# Side chain by side chain: a minibinder for an AAA family ATPase

The target was an AAA family ATPase from Streptomycetaceae, possibly a single domain of the full protein.

Target sequence: MTTATPTAAQALVLNLAQPGDLVVMVGCAASGKSTLLRAVPLHRIVSLDTLRAIVSEPGDQAATADALLLQHQILGMRLRRGLTTYIDNVSCESHHRLQLIDLAHAHGRRVVAILTDAPLELCLARNSSRPDHQRVPEDVLRYQHRMARSARALLPHEGFDEIRHHRTGH

Starting minibinder, 64 residues: MSNYERFLEVFKENLESFPEEYKEVLKEGGEEELIKQLWALFEHYRRKNGTEKPFEFLKKYLNK

Folding the sequences together gives this model.
């Protein structure tokens, strides 16, 4: 799935990570996370959407708790090996980010945040154009967007070793 | 008074002093979301440092 030539934004994402880093994407559905990650080798990406589909069916939100447990185990294995990993979750809730930070630091690894910031109306438009199994309910998207906006102020205090903001559609 | 109730009191007492990025969230109606996230950070810090330091941190942080 990796393209031959990354865009400037994708190259920045690749160059931000040092070997062994945990890279946490932060942003609501349709905020541009997956576009940035298209240049990252697939085996380095751990996506909650993918894990949800593995443990159940694509789009089954009832499987989220099981998918998160599996994600945590995969991360532990990779962090022990010093492998660079990209977390492709919405990650808009502080308690989830704090768990990831604690996990990475328990293994002596750095954790880096990339906040994808897009206007709500753009996220809504992008989301409405998605295939049914990828579309997020509008009220959930609005919630995620508000949470990601508040996360912008909180990230500097959560223990991330580096924070990068990526704005789109402004 | 519970730690959560005390936390809410500190949050409400400092509304006028909030950093600009929080005021932007509050304008969009995100107070409940902001409270939820700050509380998670408070609890995380409390579990590591005991009760009084998180309140001192929160007051300093909110008055940036």

Nothing was measured in a lab: the structures came from a prediction model, whose interface score decided each outcome.

The site spanned two mostly helical stretches of the target. One offered H95, L98 and the acidic D102. The other ran from Y143 to E158, with the positively charged R146, R149 and R152 alongside the nonpolar M147, A153 and L154. In the starting model, binder helix 2 lay along this second stretch, helix 3 bridged both, and helix 4 reached the area around target H157.

Each mutation was made in the parent sequence, meaning the best design up to that point. Below, residues numbered up to 64 belong to the binder, and higher numbers to the target.

## Trial 1: G30→D

G30→D, in helix 3, left the score about where it was. The glycine had only grazed target R146, whereas the aspartate rested against it and formed a salt bridge with R149. An acid suits these arginines, but binder Y22 also lost its contact with L154, which may have offset any gain. The parent sequence kept its glycine.

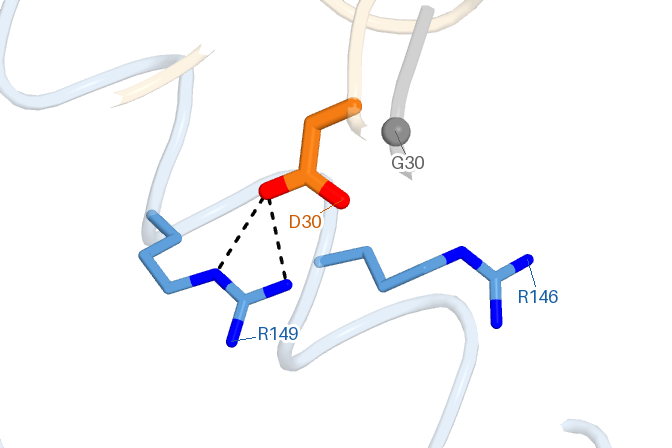
G30→D beside target R146 and R149, with the old residue in gray, the new one in orange and the target's residues in blue, as in all the close-ups. These views use one predicted model apiece and draw its polar contacts as dashes; the description keeps to bonds found in a majority of the models.

## Trial 2: G29→E

The loop mutation G29→E was disfavored by the calculation. G29 had no consistent contact with the target, and the variant could not be placed reliably, so contacts do not explain the result. Glycine can adopt backbone angles that other residues resist, and the turn between helices 2 and 3 may have needed that freedom. G29 stayed.

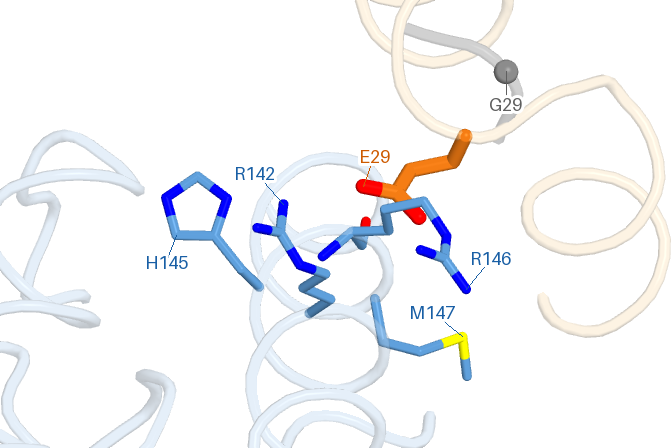
G29→E, with the variant laid onto the parent's pose near target R142, H145, R146 and M147.

## Trial 3: H44→W

In helix 3, H44→W was inferior by the score and was dropped. The histidine had leaned on target L98, but with tryptophan the model found no dependable arrangement for the complex. A larger ring might seem a good partner for leucine, yet it may have been too bulky here, or ill suited to the nearby acidic D102.

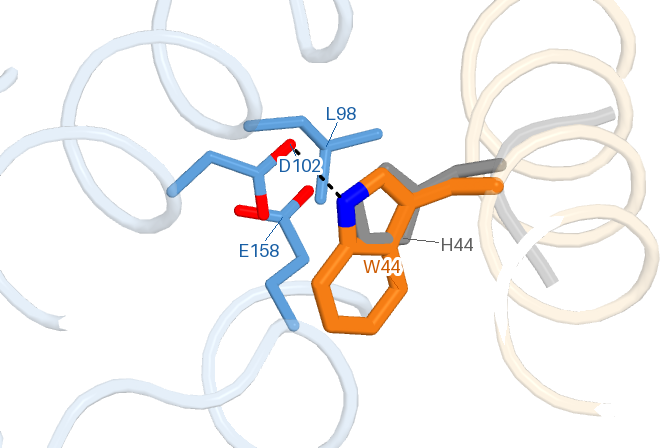
H44→W with target L98, D102 and E158.

## Trial 4: F57→Y

F57→Y, in helix 4, scored about level with the parent sequence. Phenylalanine had lain against target H157, while tyrosine, with its added hydroxyl, made no lasting contact. That contact seemed to count for little in this background. With nothing gained, F57 remained.

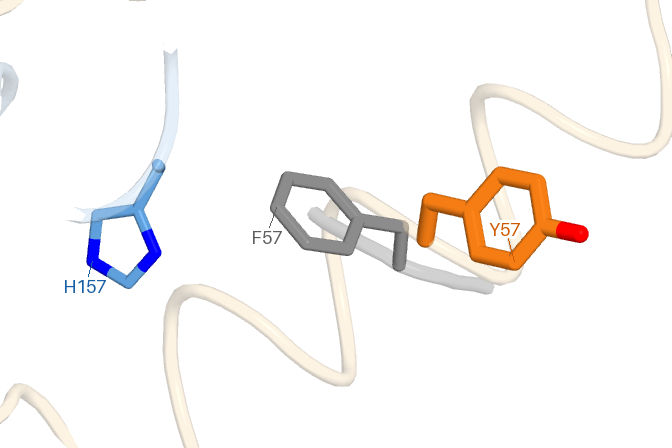
F57→Y near target H157.

## Trial 5: Y22→F

Y22→F, in helix 2, was favored by the calculation. Tyrosine had sat against target A153 and L154. Phenylalanine kept both contacts and added S150, while the neighboring binder E21 gained a salt bridge with R152. Removing the hydroxyl probably let the ring settle more comfortably on this largely nonpolar patch. The mutation entered the parent sequence.

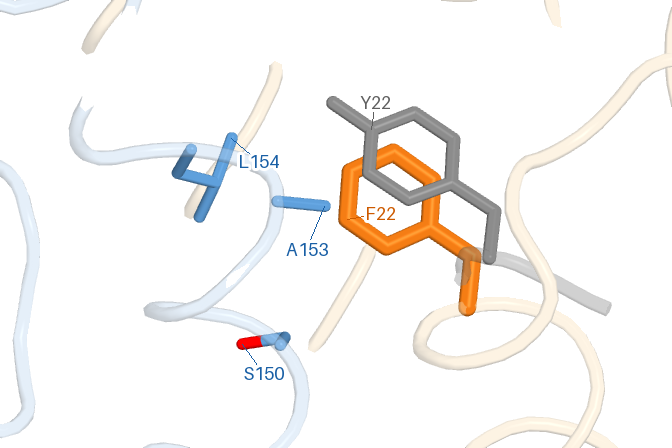
Y22→F with target S150, A153 and L154.

## Trial 6: L38→V

Shortening a helix 3 side chain with L38→V gave a design that was superior by the score, and it was carried forward. Both residues merely brushed target L154, so the direct contact offers no explanation. Elsewhere, binder V25 shifted from S150 to R146, and F57 regained contact with H157. The smaller side chain may have adjusted how the binder's helices sat together.

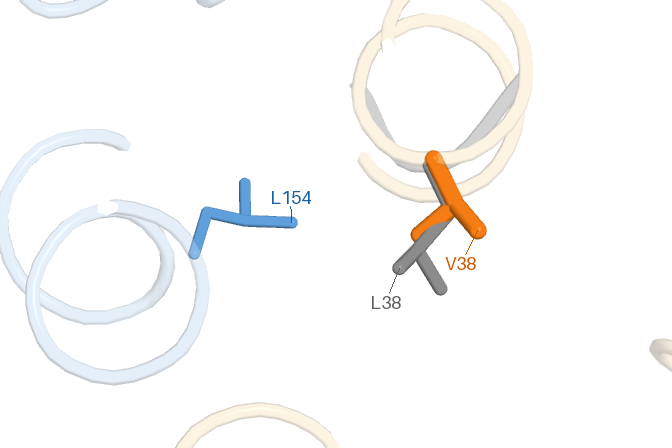
L38→V next to target L154.

## Trial 7: Q37→Y

Q37→Y, also in helix 3, was strongly disfavored by the calculation. The glutamine had reached both halves of the site, touching target E93, S94 and M147 and hydrogen bonding to the S94 backbone. The tyrosine variant had no trustworthy placement. A rigid ring probably could not match the fit or the hydrogen bond of the slender amide, and Q37 was retained.

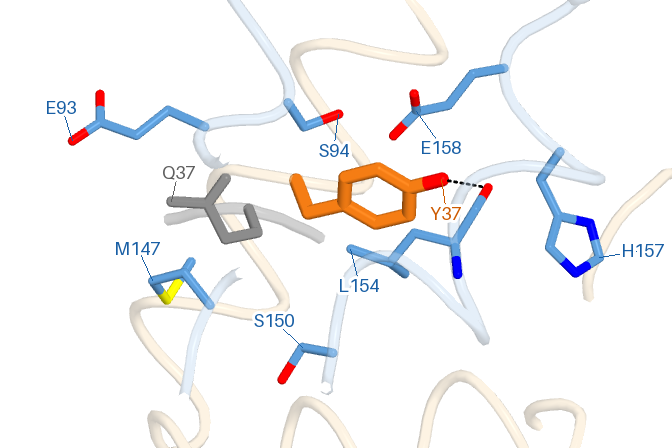
Q37→Y among target residues including E93, S94, M147 and L154.

## Trial 8: E32→Q

Removing a charge from helix 3 with E32→Q made no real difference to the score. Neither glutamate nor glutamine engaged the target consistently, which fits a position outside the interface. The parent sequence was unchanged.

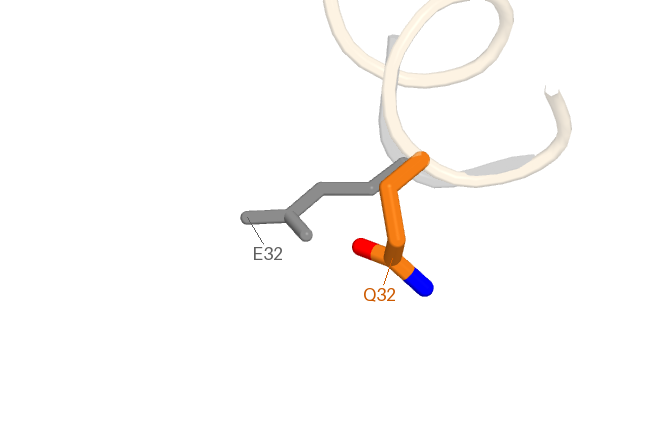
E32→Q, with no target residue close enough to be drawn.

## Trial 9: Y61→V

Y61→V, in helix 4, was far superior by the score. Although Y61 had touched the target in the starting design, it no longer held a stable contact in the parent sequence. Valine settled against target H157.

Other parts of the interface changed too. Binder V25 moved from R146 back to S150, L41 regained L98, and H44 formed a hydrogen bond with D102. A compact nonpolar side chain may have let the whole binder seat better than the large ring had allowed. This variant became the parent sequence.

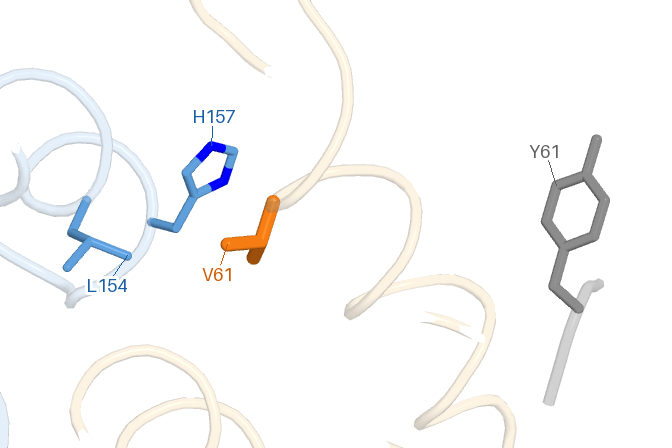
Y61→V by target L154 and H157, with the old binder laid onto the new pose.

## Trial 10: E24→D

The calculation was indifferent to E24→D in helix 2. Aspartate, though one carbon shorter, preserved both the packing and the salt bridge with target R149. Either acid could apparently reach this long, flexible arginine, and E24 stayed in place.

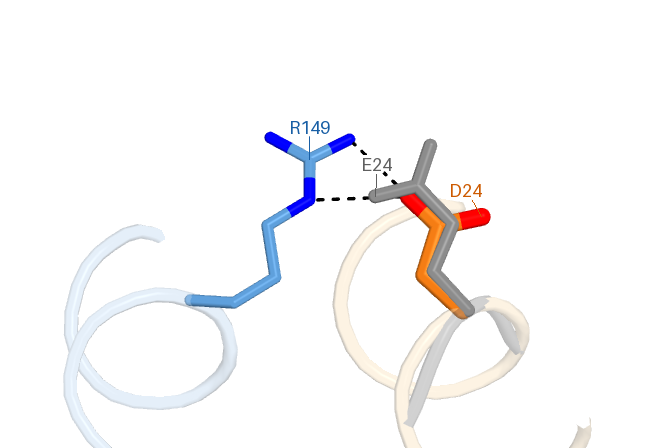
E24→D beside target R149.

## Trial 11: E21→L

E21→L, in helix 2, proved far inferior by the score and was discarded. Glutamate had lain along target R149, R152 and A153, forming a salt bridge with R152. Leucine still touched both arginines but lost the salt bridge and the A153 contact, and binder V25 came away from R149. Nonpolar contact alone appeared to be a poor substitute for a negative charge between these arginines.

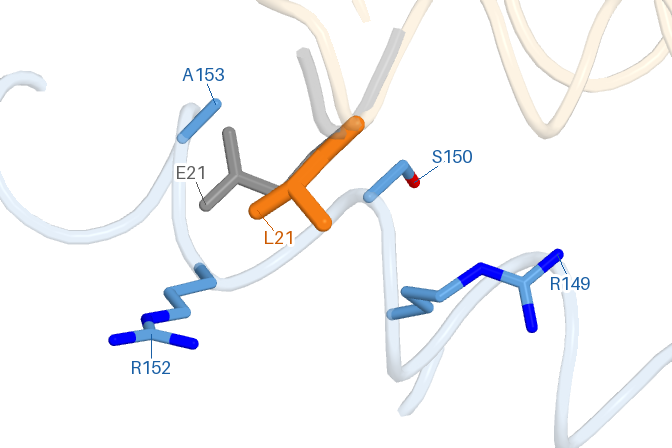
E21→L with target R149, S150, R152 and A153.

## Trial 12: E33→D

With E33→D in helix 3, the score was essentially unchanged. Like glutamate, aspartate rested on target Y143 and M147 and paired with the charge of R146. Binder V25 also picked up a contact with R146, to no evident benefit. The shorter acid was tolerated but not adopted.

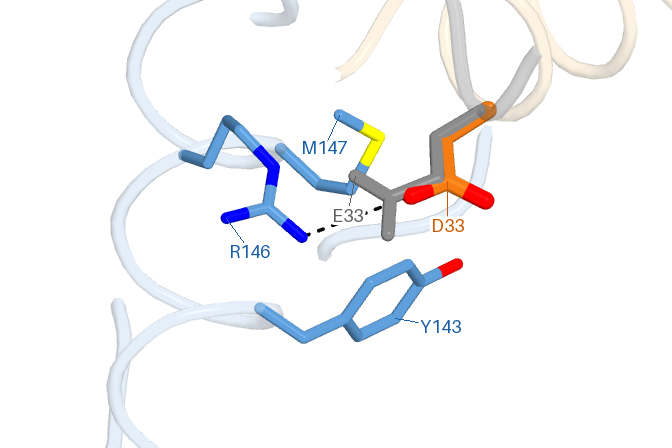
E33→D with target Y143, R146 and M147.

## Trial 13: F22→R

F22→R, in helix 2, was heavily disfavored by the calculation. Phenylalanine had covered target S150, A153 and L154, whereas arginine only skimmed the last two. Binder P19 and E21 both lost A153, and E21 also lost its packing against R149. New contacts from Q37 to S94 and L154 did not compensate. A positive charge was probably unwelcome on a nonpolar patch bordered by arginines, and the parent sequence kept F22.

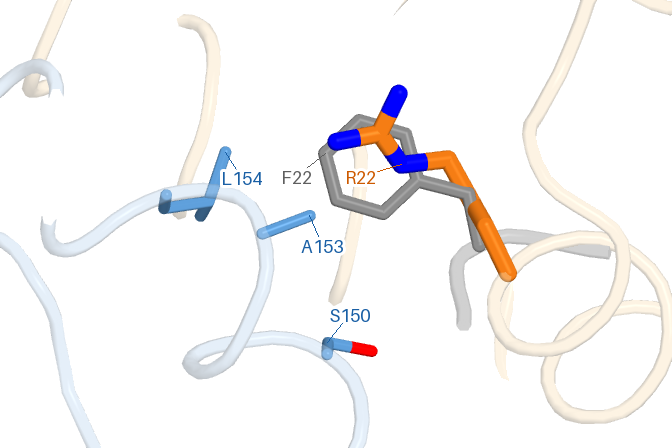
F22→R near target S150, A153 and L154.

## Trial 14: V61→Q

In helix 4, V61→Q was far inferior by the score. Glutamine kept valine's contact with target H157 and even added hydrogen bonds to it, but binder H44 lost both its packing and its hydrogen bond with D102. As with tyrosine earlier, a longer side chain here may have disturbed the seating of helix 3, outweighing the new local bonds. V61 was retained.

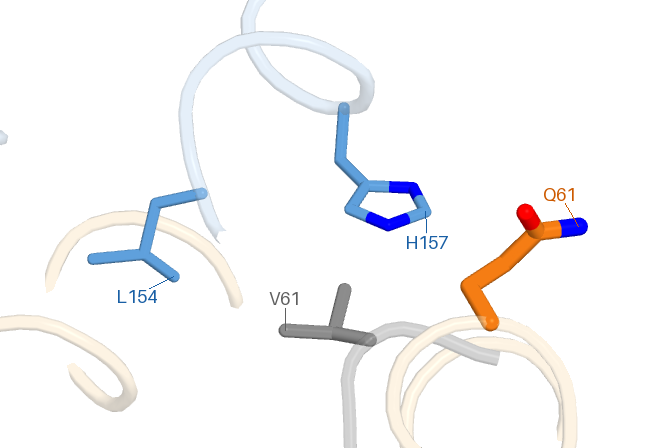
V61→Q beside target L154 and H157.

## Trial 15: E33→Q

E33→Q was neither favored nor disfavored by the calculation. Glutamine stayed against target Y143 and M147 and replaced the R146 salt bridge with a hydrogen bond. Meanwhile, binder E28 formed its own salt bridge with R146, and V25 traded R149 for R146. The charge at position 33 seemed dispensable, perhaps because E28 could stand in. The mutation was not carried forward.

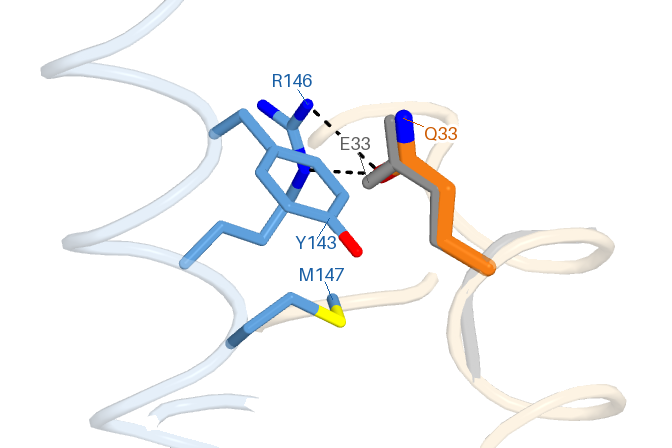
E33→Q with target Y143, R146 and M147.

## Trial 16: V25→H

V25→H, in helix 2, roughly tied with the parent sequence by the score. Valine had touched target R149 and S150. Histidine instead lay against R146 and M147, hydrogen bonding to S150 and the R146 backbone. Losses along binder helix 3 may have canceled those gains, as E33 left M147, Q37 left E93 and A40 left H95. Valine stayed.

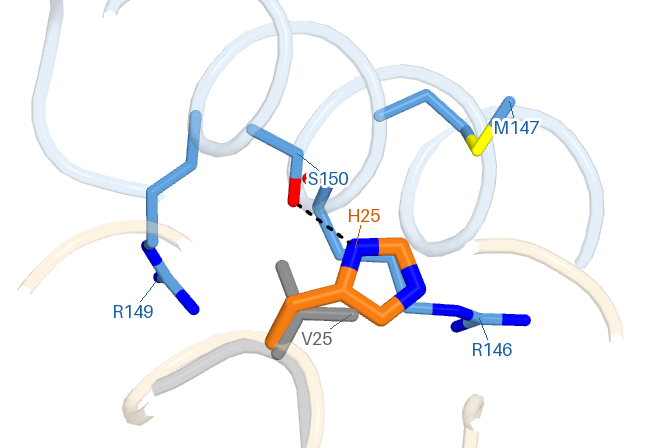
V25→H among target R146, M147, R149 and S150.

## The final design

The best design came from trial 9 and combined Y22→F, L38→V and Y61→V. It was far superior to the start by the score, and its interface was predicted with confidence.

Final sequence: MSNYERFLEVFKENLESFPEEFKEVLKEGGEEELIKQVWALFEHYRRKNGTEKPFEFLKKVLNK

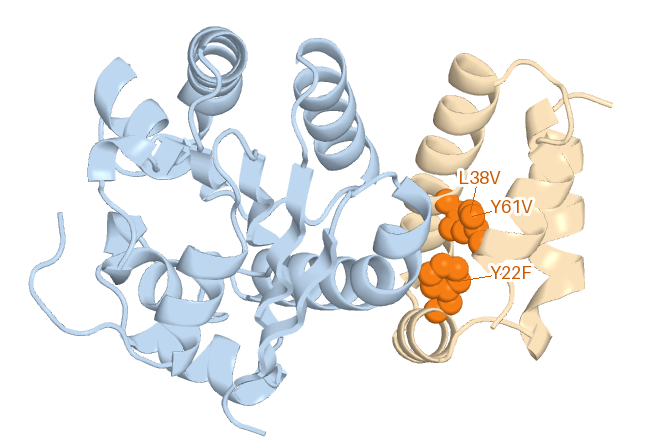
The final complex, with the target in pale blue, the binder in pale orange and the side chains that differ from the start as orange spheres.

## What this target wants from a binder

The predictions favored well-fitting nonpolar side chains along the target's S150 to H157 surface: phenylalanine at binder position 22, over A153 and L154, and a compact valine at 61, against H157. Valine was also preferred to leucine at 38, probably for an indirect reason.

Among polar positions, they favored glutamate at 21 to pair with target R152, glutamine at 37 to reach the S94 backbone, and histidine at 44 beside L98 and D102, although each was compared with only one alternative. Position 24 accepted either acid, 33 either acid or glutamine, and 25 valine or histidine. Binder L41, against L98, H157 and E158, and K48, paired with D102, also contributed to the modelled interface but were never varied.

The calculation argued against large rings at 37, 44 and 61, glutamine at 61, arginine at 22, leucine at 21 and glutamate in place of the loop's G29. Extra hydrogen bonds or salt bridges were not enough on their own: the predictions favored side chains that fitted their own patch while leaving the rest of the interface well seated.